# Side-chain changes in a minibinder against a DUF2961 protein

The target was a DUF2961 domain-containing protein from an Anaerolineales bacterium, and the sequence used may be only one domain of it.

Target sequence: MLFKAEITAPVNTVADIAQGRPTYATPLRLRVYPGKVTRVWFGFPKGCFGLAHLMVAHQGVQAWPWSPLESFHWNDYMFTFEDSFPLTAQPFEFVLHAWSYDDFYPHTLTFMCFVEPAKRELSPEQMRQVYADLGVSPTGGL

Starting binder, 84 residues: GNYLATIEINVKTQDVLLELQDLVYDKMFPADPDVEIELGQLKPPYPYYIKVFLKIKVNVKKVRKLYEKWEKAGEIKIIKIVNN

This is the structural model for those sequences.
């Protein structure tokens, strides 16, 4: 199951520049499915020049990058690597945090993750309701 | 990927965006375990979006009914629900 979220790192404000700090996006919450994250992606559009930063948290703790106090930042590049990140307790959620030192352009950054979902068994009656709600015919035996 | 149906919805709040994600997991994932979700940010009045990509064809009218409560409440704007 693939999840993608785009977050916009804002233009660095005059007030933040005066304090020597970046400007932060509103964090974006991505609900995911219980299971295991097996691959992640972190995308940076052309024009960032390393000024826009991305970090992803789970349950209030930094999940990516693995190194504390680090963040992803690059120009016209997508980081990608395998992981084995368990999603076993609520909330099944990532929070994207983005910030930027760019005083001229906003930048839309990308997070993707692939989740191997935990097994979920529905009754035949529950499956009939799922098919009915979508207006699809069940095919093959369940 | 190779998608047979697409849902695009603009969303007023993150709380509703989370409810729509849960809707996909409850109502679509059991029929399409390869469903894909894309979230993002827009400008007001609907500062969020969700796109849902299905590997099955659906009845568009029935799928639209799943979103009806939020649409009537003005919490979402349905951009499209189509078979590709």
């Amino acid at each position: 199951m693939l999840f993608k979220a785009e977050i916009t790192a804002p233009v660095n404000t005059v007030a933040d520049i005066a304090q020597g700090r970046p400007t932060y996006a509103t964090p974006l919450r991505l609900r995911v499915y219980p299971g295991k994250v097996t691959r992640v992606w972190f995308g940076f559009p052309k024009g960032c020049f390393g000024l826009a930063h991305l970090m992803v948290a789970h349950q209030g703790v930094q999940a990516w990058p693995w190194s504390p106090l680090e963040s992803f930042h690059w120009n016209d590049y997508m980081f990608t690597f395998e992981d084995s990140f368990p999603l076993t307790a609520q909330p099944f959620e990532f929070v994207l945090h983005a910030w930027s030192y760019d005083d001229f352009y906003p930048h839309t950054l990308t997070f993707m993750c692939f989740v191997e979902p935990a097994k979920r068994e529905l009754s035949p009656e529950q499956m009939r309701q799922v098919y009915a709600d979508l207006g699809v015919s069940p095919t093959g035996g369940l | 990927g190779n998608y047979l149906a697409t849902i695009e919805i603009n969303v007023k709040t993150q709380d509703v965006l989370l409810e729509l994600q849960d809707l996909v997991y409850d109502k679509m994932f059991p029929a399409d375990p390869d469903v894909e979700i894309e979230l993002g940010q827009l400008k007001p009045p609907y500062p969020y979006y969700i796109k849902v990509f299905l590997k099955i064809k659906v009845n568009v009218k029935k799928v639209r009914k799943l979103y009806e409560k939020w649409e009537k409440a003005g919490e979402i704007k349905i951009i499209k629900i189509v078979n590709n």

The site comprised the target's N-terminal strand (M1 to T8), the stretch from T26 to P34, and a C-terminal region running from P117 through a helix to V136. The binder's first helix lay across target R29, R31 and Y33, its second strand paired with the N-terminal strand, and its second helix met target D133 to G135.

All structures and binding effects here were computed, not measured, and may be mistaken. Each design was made from the best one so far, called the template, and compared with it.

## Q14K

Q14K, in the binder's first helix, left predicted affinity about the same. The glutamine had hydrogen-bonded to the backbone of target P27 and R29 and rested against L28, whereas lysine found no stable partner. Binder D15 also lost its salt bridge to target R29, while binder Q21 gained a hydrogen bond to that arginine's backbone. The contacts of Q14 appeared dispensable, or were offset by this adjustment. The starting design remained the template.

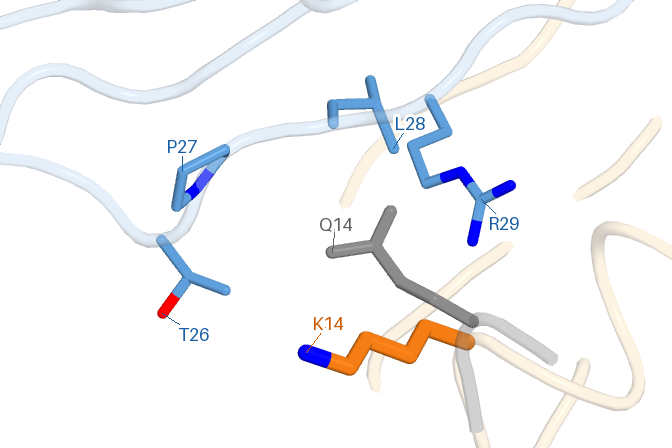
Q14K beside target T26, P27, L28 and R29, with the old side chain in gray, the new one in orange and target residues in blue. These views use one predicted model apiece and draw its polar contacts as dashes; the description keeps to bonds found in a majority of the models.

## N59D

Computed binding held level with N59D, in a binder loop. Like asparagine, aspartate made a backbone-to-backbone hydrogen bond with target L134 and lay against G135. A main-chain bond needs no particular side chain, which probably explains why the added charge was tolerated. Elsewhere the salt bridge from binder D15 to target R29 disappeared. The change was not kept.

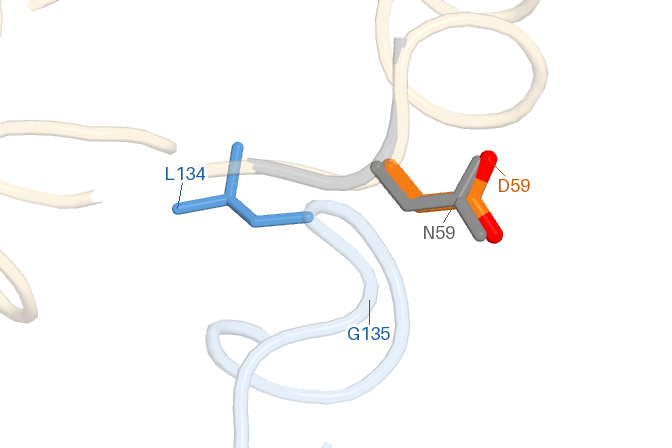
N59D with target L134 and G135.

## Q14Y

With Q14Y, predicted affinity fell. Tyrosine lay against target L28 and R29 and kept a hydrogen bond to the R29 backbone, but the bond to P27 went, as did the salt bridge of binder D15. Lysine had given up those bonds without a penalty, so their loss was an unlikely explanation. The rigid ring may have fitted this spot less easily than a flexible chain. Q14 stayed.

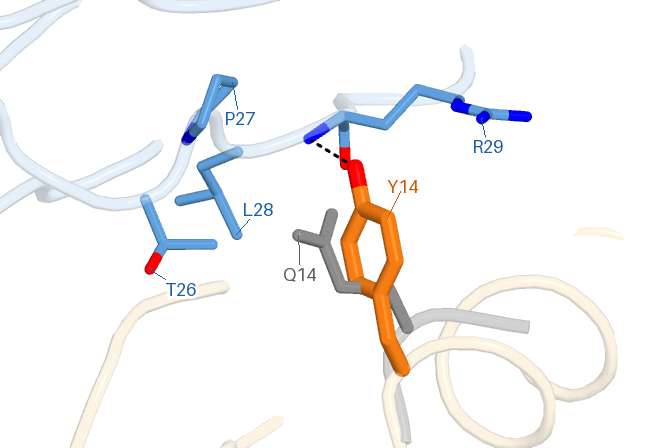
Q14Y near target T26, P27, L28 and R29.

## L39D

L39D, in the binder's second strand, made no real difference to computed binding. Aspartate preserved the backbone pairing with target K4 and E6 and still touched L30, but lost leucine's contact with A5. Binder V35 picked up a contact with target M1. A charge beside nonpolar residues is usually costly, so the intact strand pairing may have been what sustained this position. The template was unchanged.

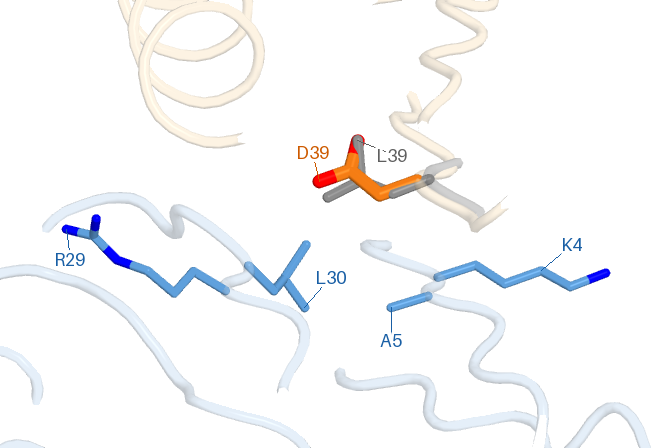
L39D among target K4, A5, R29 and L30.

## V63Q

Computed binding went down when V63Q was placed in the binder's second helix. Valine had packed against target L134, which glutamine only grazed. Binder L66 lost its contact with target D133, and binder D15 its salt bridge, although binder M28 now reached target L134. A longer, polar side chain may have disturbed how this helix sat against the target's. The change was dropped.

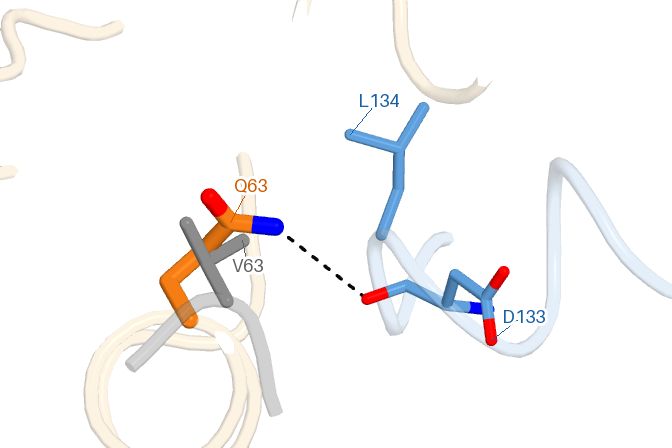
V63Q next to target D133 and L134.

## L18F

For L18F, in the first helix, predicted affinity was essentially unchanged. Leucine had rested on target R29 and R31, whose long side chains offer some nonpolar surface. Phenylalanine kept both contacts and extended to target E93, while binder Y25 shifted from target M1 and F3 toward P34. There was apparently room for a ring but no reward for it, and L18 was retained.

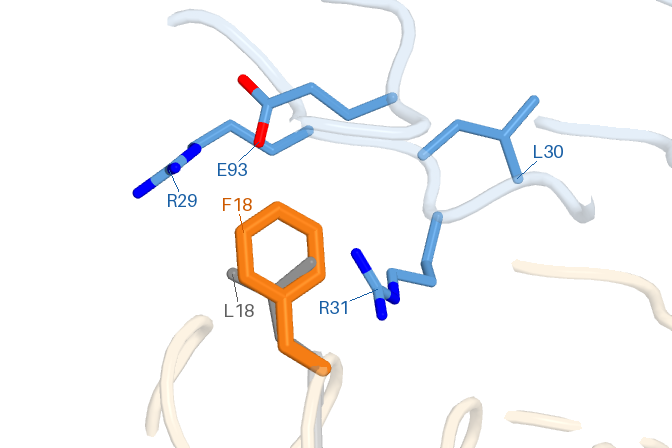
L18F with target R29, L30, R31 and E93.

## Q21N

Predicted affinity rose with Q21N, also in the first helix. Asparagine kept glutamine's packing on target R31 and its hydrogen bond to that residue's backbone. It added hydrogen bonds to target Y33 through both side chain and backbone, suggesting that the shorter amide suited the space between R31 and Y33.

Binder Y25 also moved from target M1, F3 and R31 toward P34 and R120. Similar shifts had occurred in designs that did not improve, so this was probably not the main cause. The Q21N design became the template.

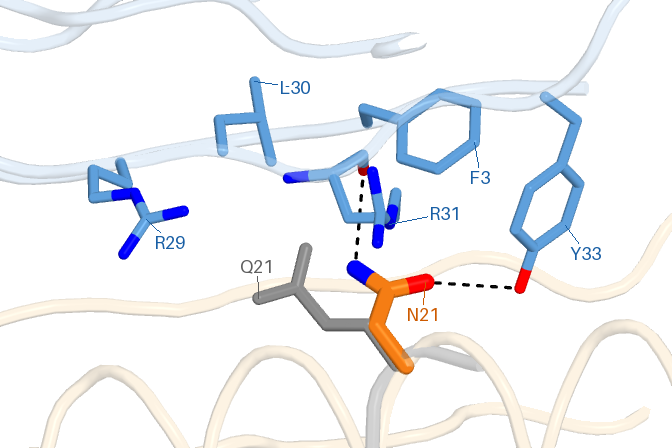
Q21N among target F3, R29, L30, R31 and Y33.

## I37D

I37D, in the second strand, sent computed binding sharply down. In the template, isoleucine packed against target M1, F3 and Y33 while its backbone paired with L2 and K4. The variant could not be placed on the target with confidence, so its contacts were unknown. Burying a carboxylate in that hydrophobic cluster would plausibly be expensive. The change was discarded.

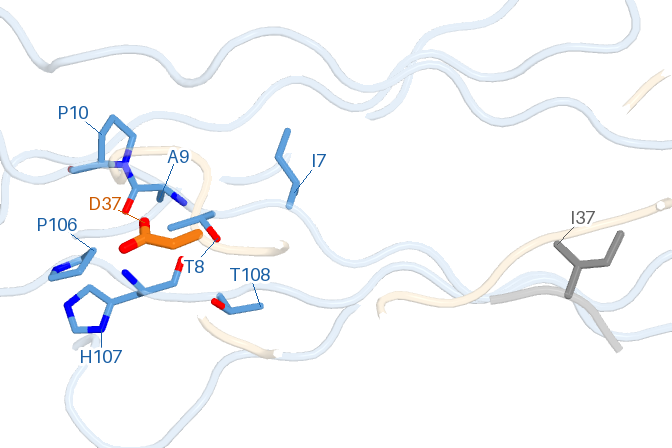
I37D, laid onto the earlier design's pose, with target I7, T8, A9, P10, P106, H107 and T108 drawn.

## I37Q

Predicted affinity fell steeply with I37Q. Glutamine maintained the backbone pairing with target L2 and K4 and hydrogen-bonded to Y33, but the nonpolar packing was gone. Binder N21 also lost its side-chain hydrogen bonds to target R31 and Y33. Since a neutral polar residue fared poorly too, charge alone could not account for the aspartate result, and the position seemed to need a hydrophobic side chain. I37 stayed.

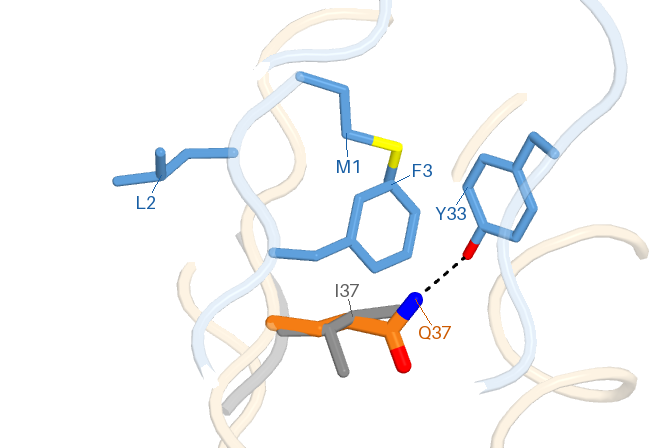
I37Q facing target M1, L2, F3 and Y33.

## D22I

After D22I, in the first helix, computed binding went down by a large margin. Aspartate had formed a salt bridge with target R31, and the variant yielded no reliable bound arrangement. Isoleucine cannot pair with a charge, and it also brings β-branched bulk next to the arginine. This design alone could not separate those effects. It was set aside.

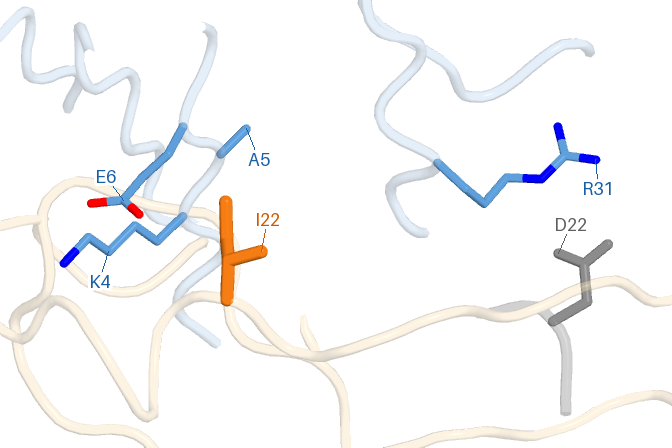
D22I, laid onto the earlier design's pose, with target K4, A5, E6 and R31.

## L66N

L66N, in the second helix, produced a large fall in predicted affinity. Leucine had packed against target D133, but with asparagine the complex was too uncertain to read contacts from. Asparagine is smaller, polar and less favorable in helices, so it may have weakened either that contact or the binder's own packing. The template kept L66.

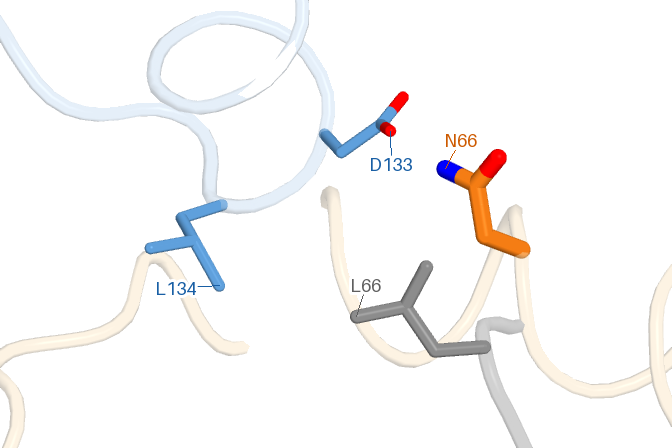
L66N, laid onto the earlier design's pose, near target D133 and L134.

## L17K

Computed binding went down with L17K, in the first helix. Leucine had only brushed target L28, whereas lysine made a hydrogen bond to the R29 backbone. At the same time, binder N21 lost its side-chain bond to target Y33 and binder F29 lost its packing on that ring. The new bond apparently did not repay the disturbance farther along the helix, and the change was not adopted.

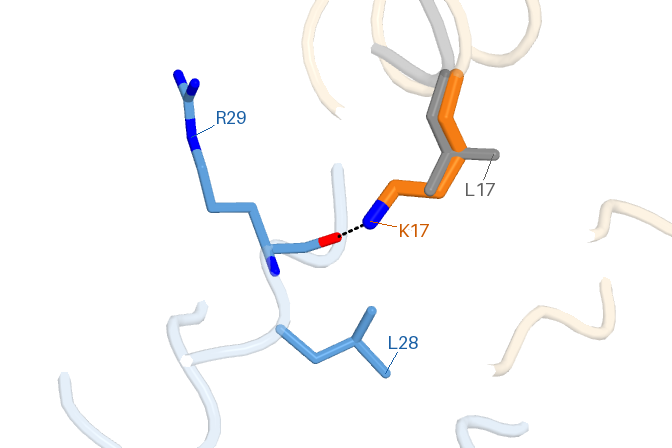
L17K beside target L28 and R29.

## L66A

With L66A, predicted affinity fell a long way. Alanine made no lasting contact with the target, and binder N21 lost its side-chain bond to target Y33. New contacts from binder K27, M28 and E38, to target D133, L134 and K4 respectively, did not compensate. Alanine favors helices, so the two results at position 66 pointed to the loss of leucine's nonpolar bulk, perhaps needed to support the binder's fold as well as the interface. L66 was again retained.

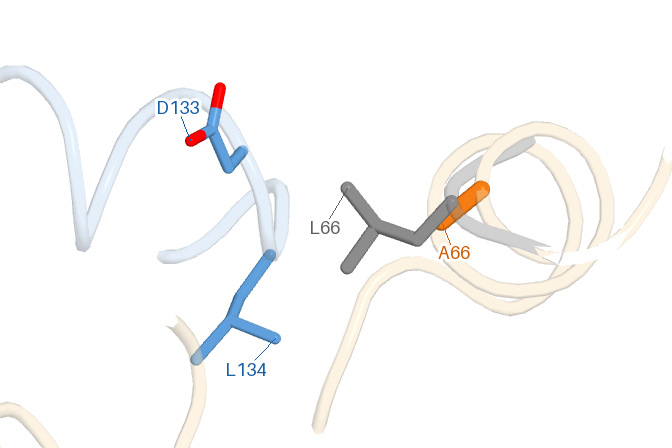
L66A with target D133 and L134.

## L39I

Computed binding went up with L39I, in the second strand. Isoleucine made the same contacts as leucine in the template, pairing with the backbone of target K4 and E6 and packing on A5, L28 and L30. Binder K62 lost a hydrogen bond to the backbone of target A132. The contacts did not explain the gain, though β-branched residues favor strands and isoleucine may have steadied the pairing. The Q21N/L39I design became the template.

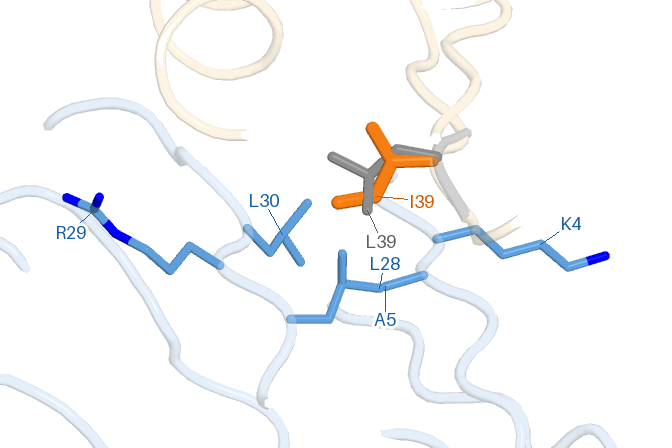
L39I among target K4, A5, L28, R29 and L30.

## D22A

D22A left predicted affinity roughly where it was. Alanine still touched target R31 but could not form the salt bridge, and binder Q41 lost contact with target L28. The bridge therefore looked dispensable in this template. The earlier fall with isoleucine more likely reflected its bulk or branching within a helix, although that design had a different template. D22 was kept.

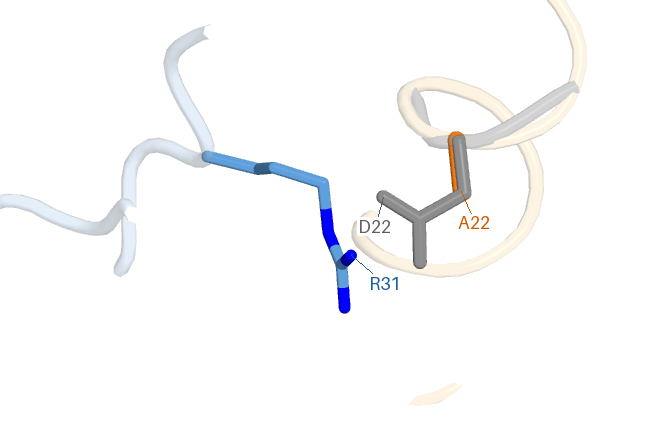
D22A next to target R31.

## Y25F

Computed binding scarcely moved with Y25F, in the first helix. Tyrosine had packed on target Y33, P34 and R120. Phenylalanine lay against M1, F3, R31, V32 and Y33, much as tyrosine had in the starting design. Its backbone bond to target R120 survived, while the backbone bonds from binder positions 21 and 25 to target Y33 were lost. An aromatic ring seemed to serve in either arrangement, with no need for the hydroxyl. The template stayed as it was.

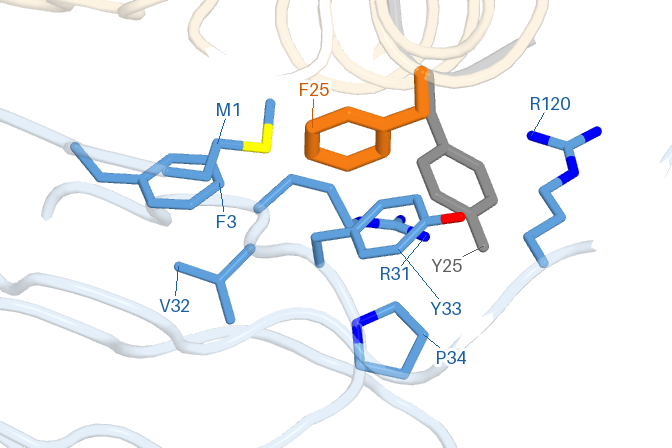
Y25F with target M1, F3, R31, V32, Y33, P34 and R120.

## V63A

V63A had no clear effect on predicted affinity. Alanine gave up valine's packing on target L134 and came only marginally into contact with D133, but binder M28 and V58 now packed on L134. Neighbors apparently could cover for a smaller residue. Glutamine's penalty thus seemed to come from its length or polarity more than from removing valine. The change was not carried forward.

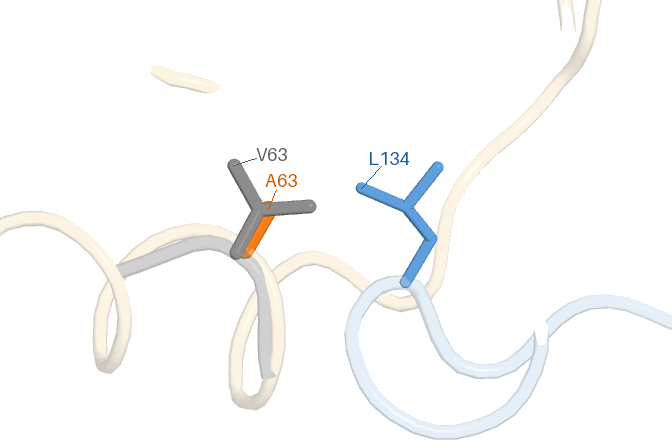
V63A beside target L134.

## L18P

Computed binding stayed about level with L18P. Proline kept the contact with target R31 but not R29, and binder Q41 lost its hydrogen bond to target T26 and its packing on L28. Proline usually strains a helix, and the contacts did not show why it was tolerated. Together with L18F, this suggested a permissive position. The template kept its leucine.

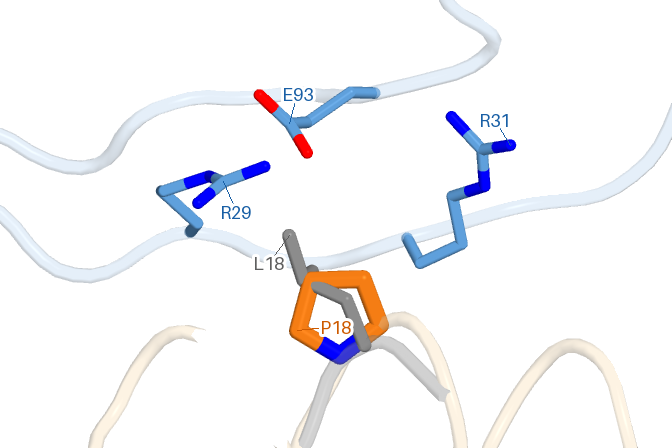
L18P near target R29, R31 and E93.

## The resulting design and what the target wants

The best design overall was Q21N/L39I. Its predicted affinity was far above that of the start, and its interface was modelled with confidence.

Final sequence: GNYLATIEINVKTQDVLLELNDLVYDKMFPADPDVEIEIGQLKPPYPYYIKVFLKIKVNVKKVRKLYEKWEKAGEIKIIKIVNN

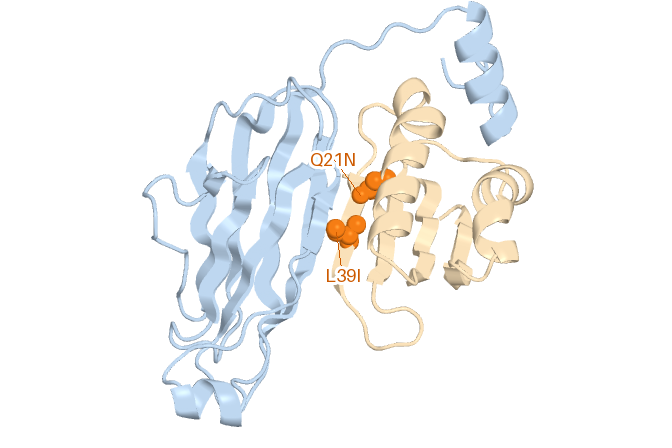
The whole final complex, with the target in pale blue, the binder in pale orange and the side chains that differ from the start as orange spheres.

The predictions favored a binder strand paired with target L2, K4 and E6, carrying a hydrophobic residue at binder position 37 against target M1 and F3. Isoleucine was also the best residue tried at position 39, over target A5, L28 and L30. In the first helix they favored asparagine at 21, between target R31 and Y33, although its side-chain hydrogen bonds did not persist in the final model. Either aromatic residue served at 25. In the second helix they favored leucine at 66, against target D133, and a small nonpolar residue at 63.

Binder positions 18 and 59 tolerated the changes tried. The salt bridges from binder D26 and K27 to target R120 and D133, and the packing of binder F29, P30 and A31, were present at both start and finish but were never tested directly.

The predictions most strongly disfavored polar residues at binder position 37, small or polar replacements at 66, and isoleucine at 22. They also went against tyrosine at 14, lysine at 17 and glutamine at 63. On this target, preserving the hydrophobic anchors appeared to matter more than adding a hydrogen bond or keeping every salt bridge.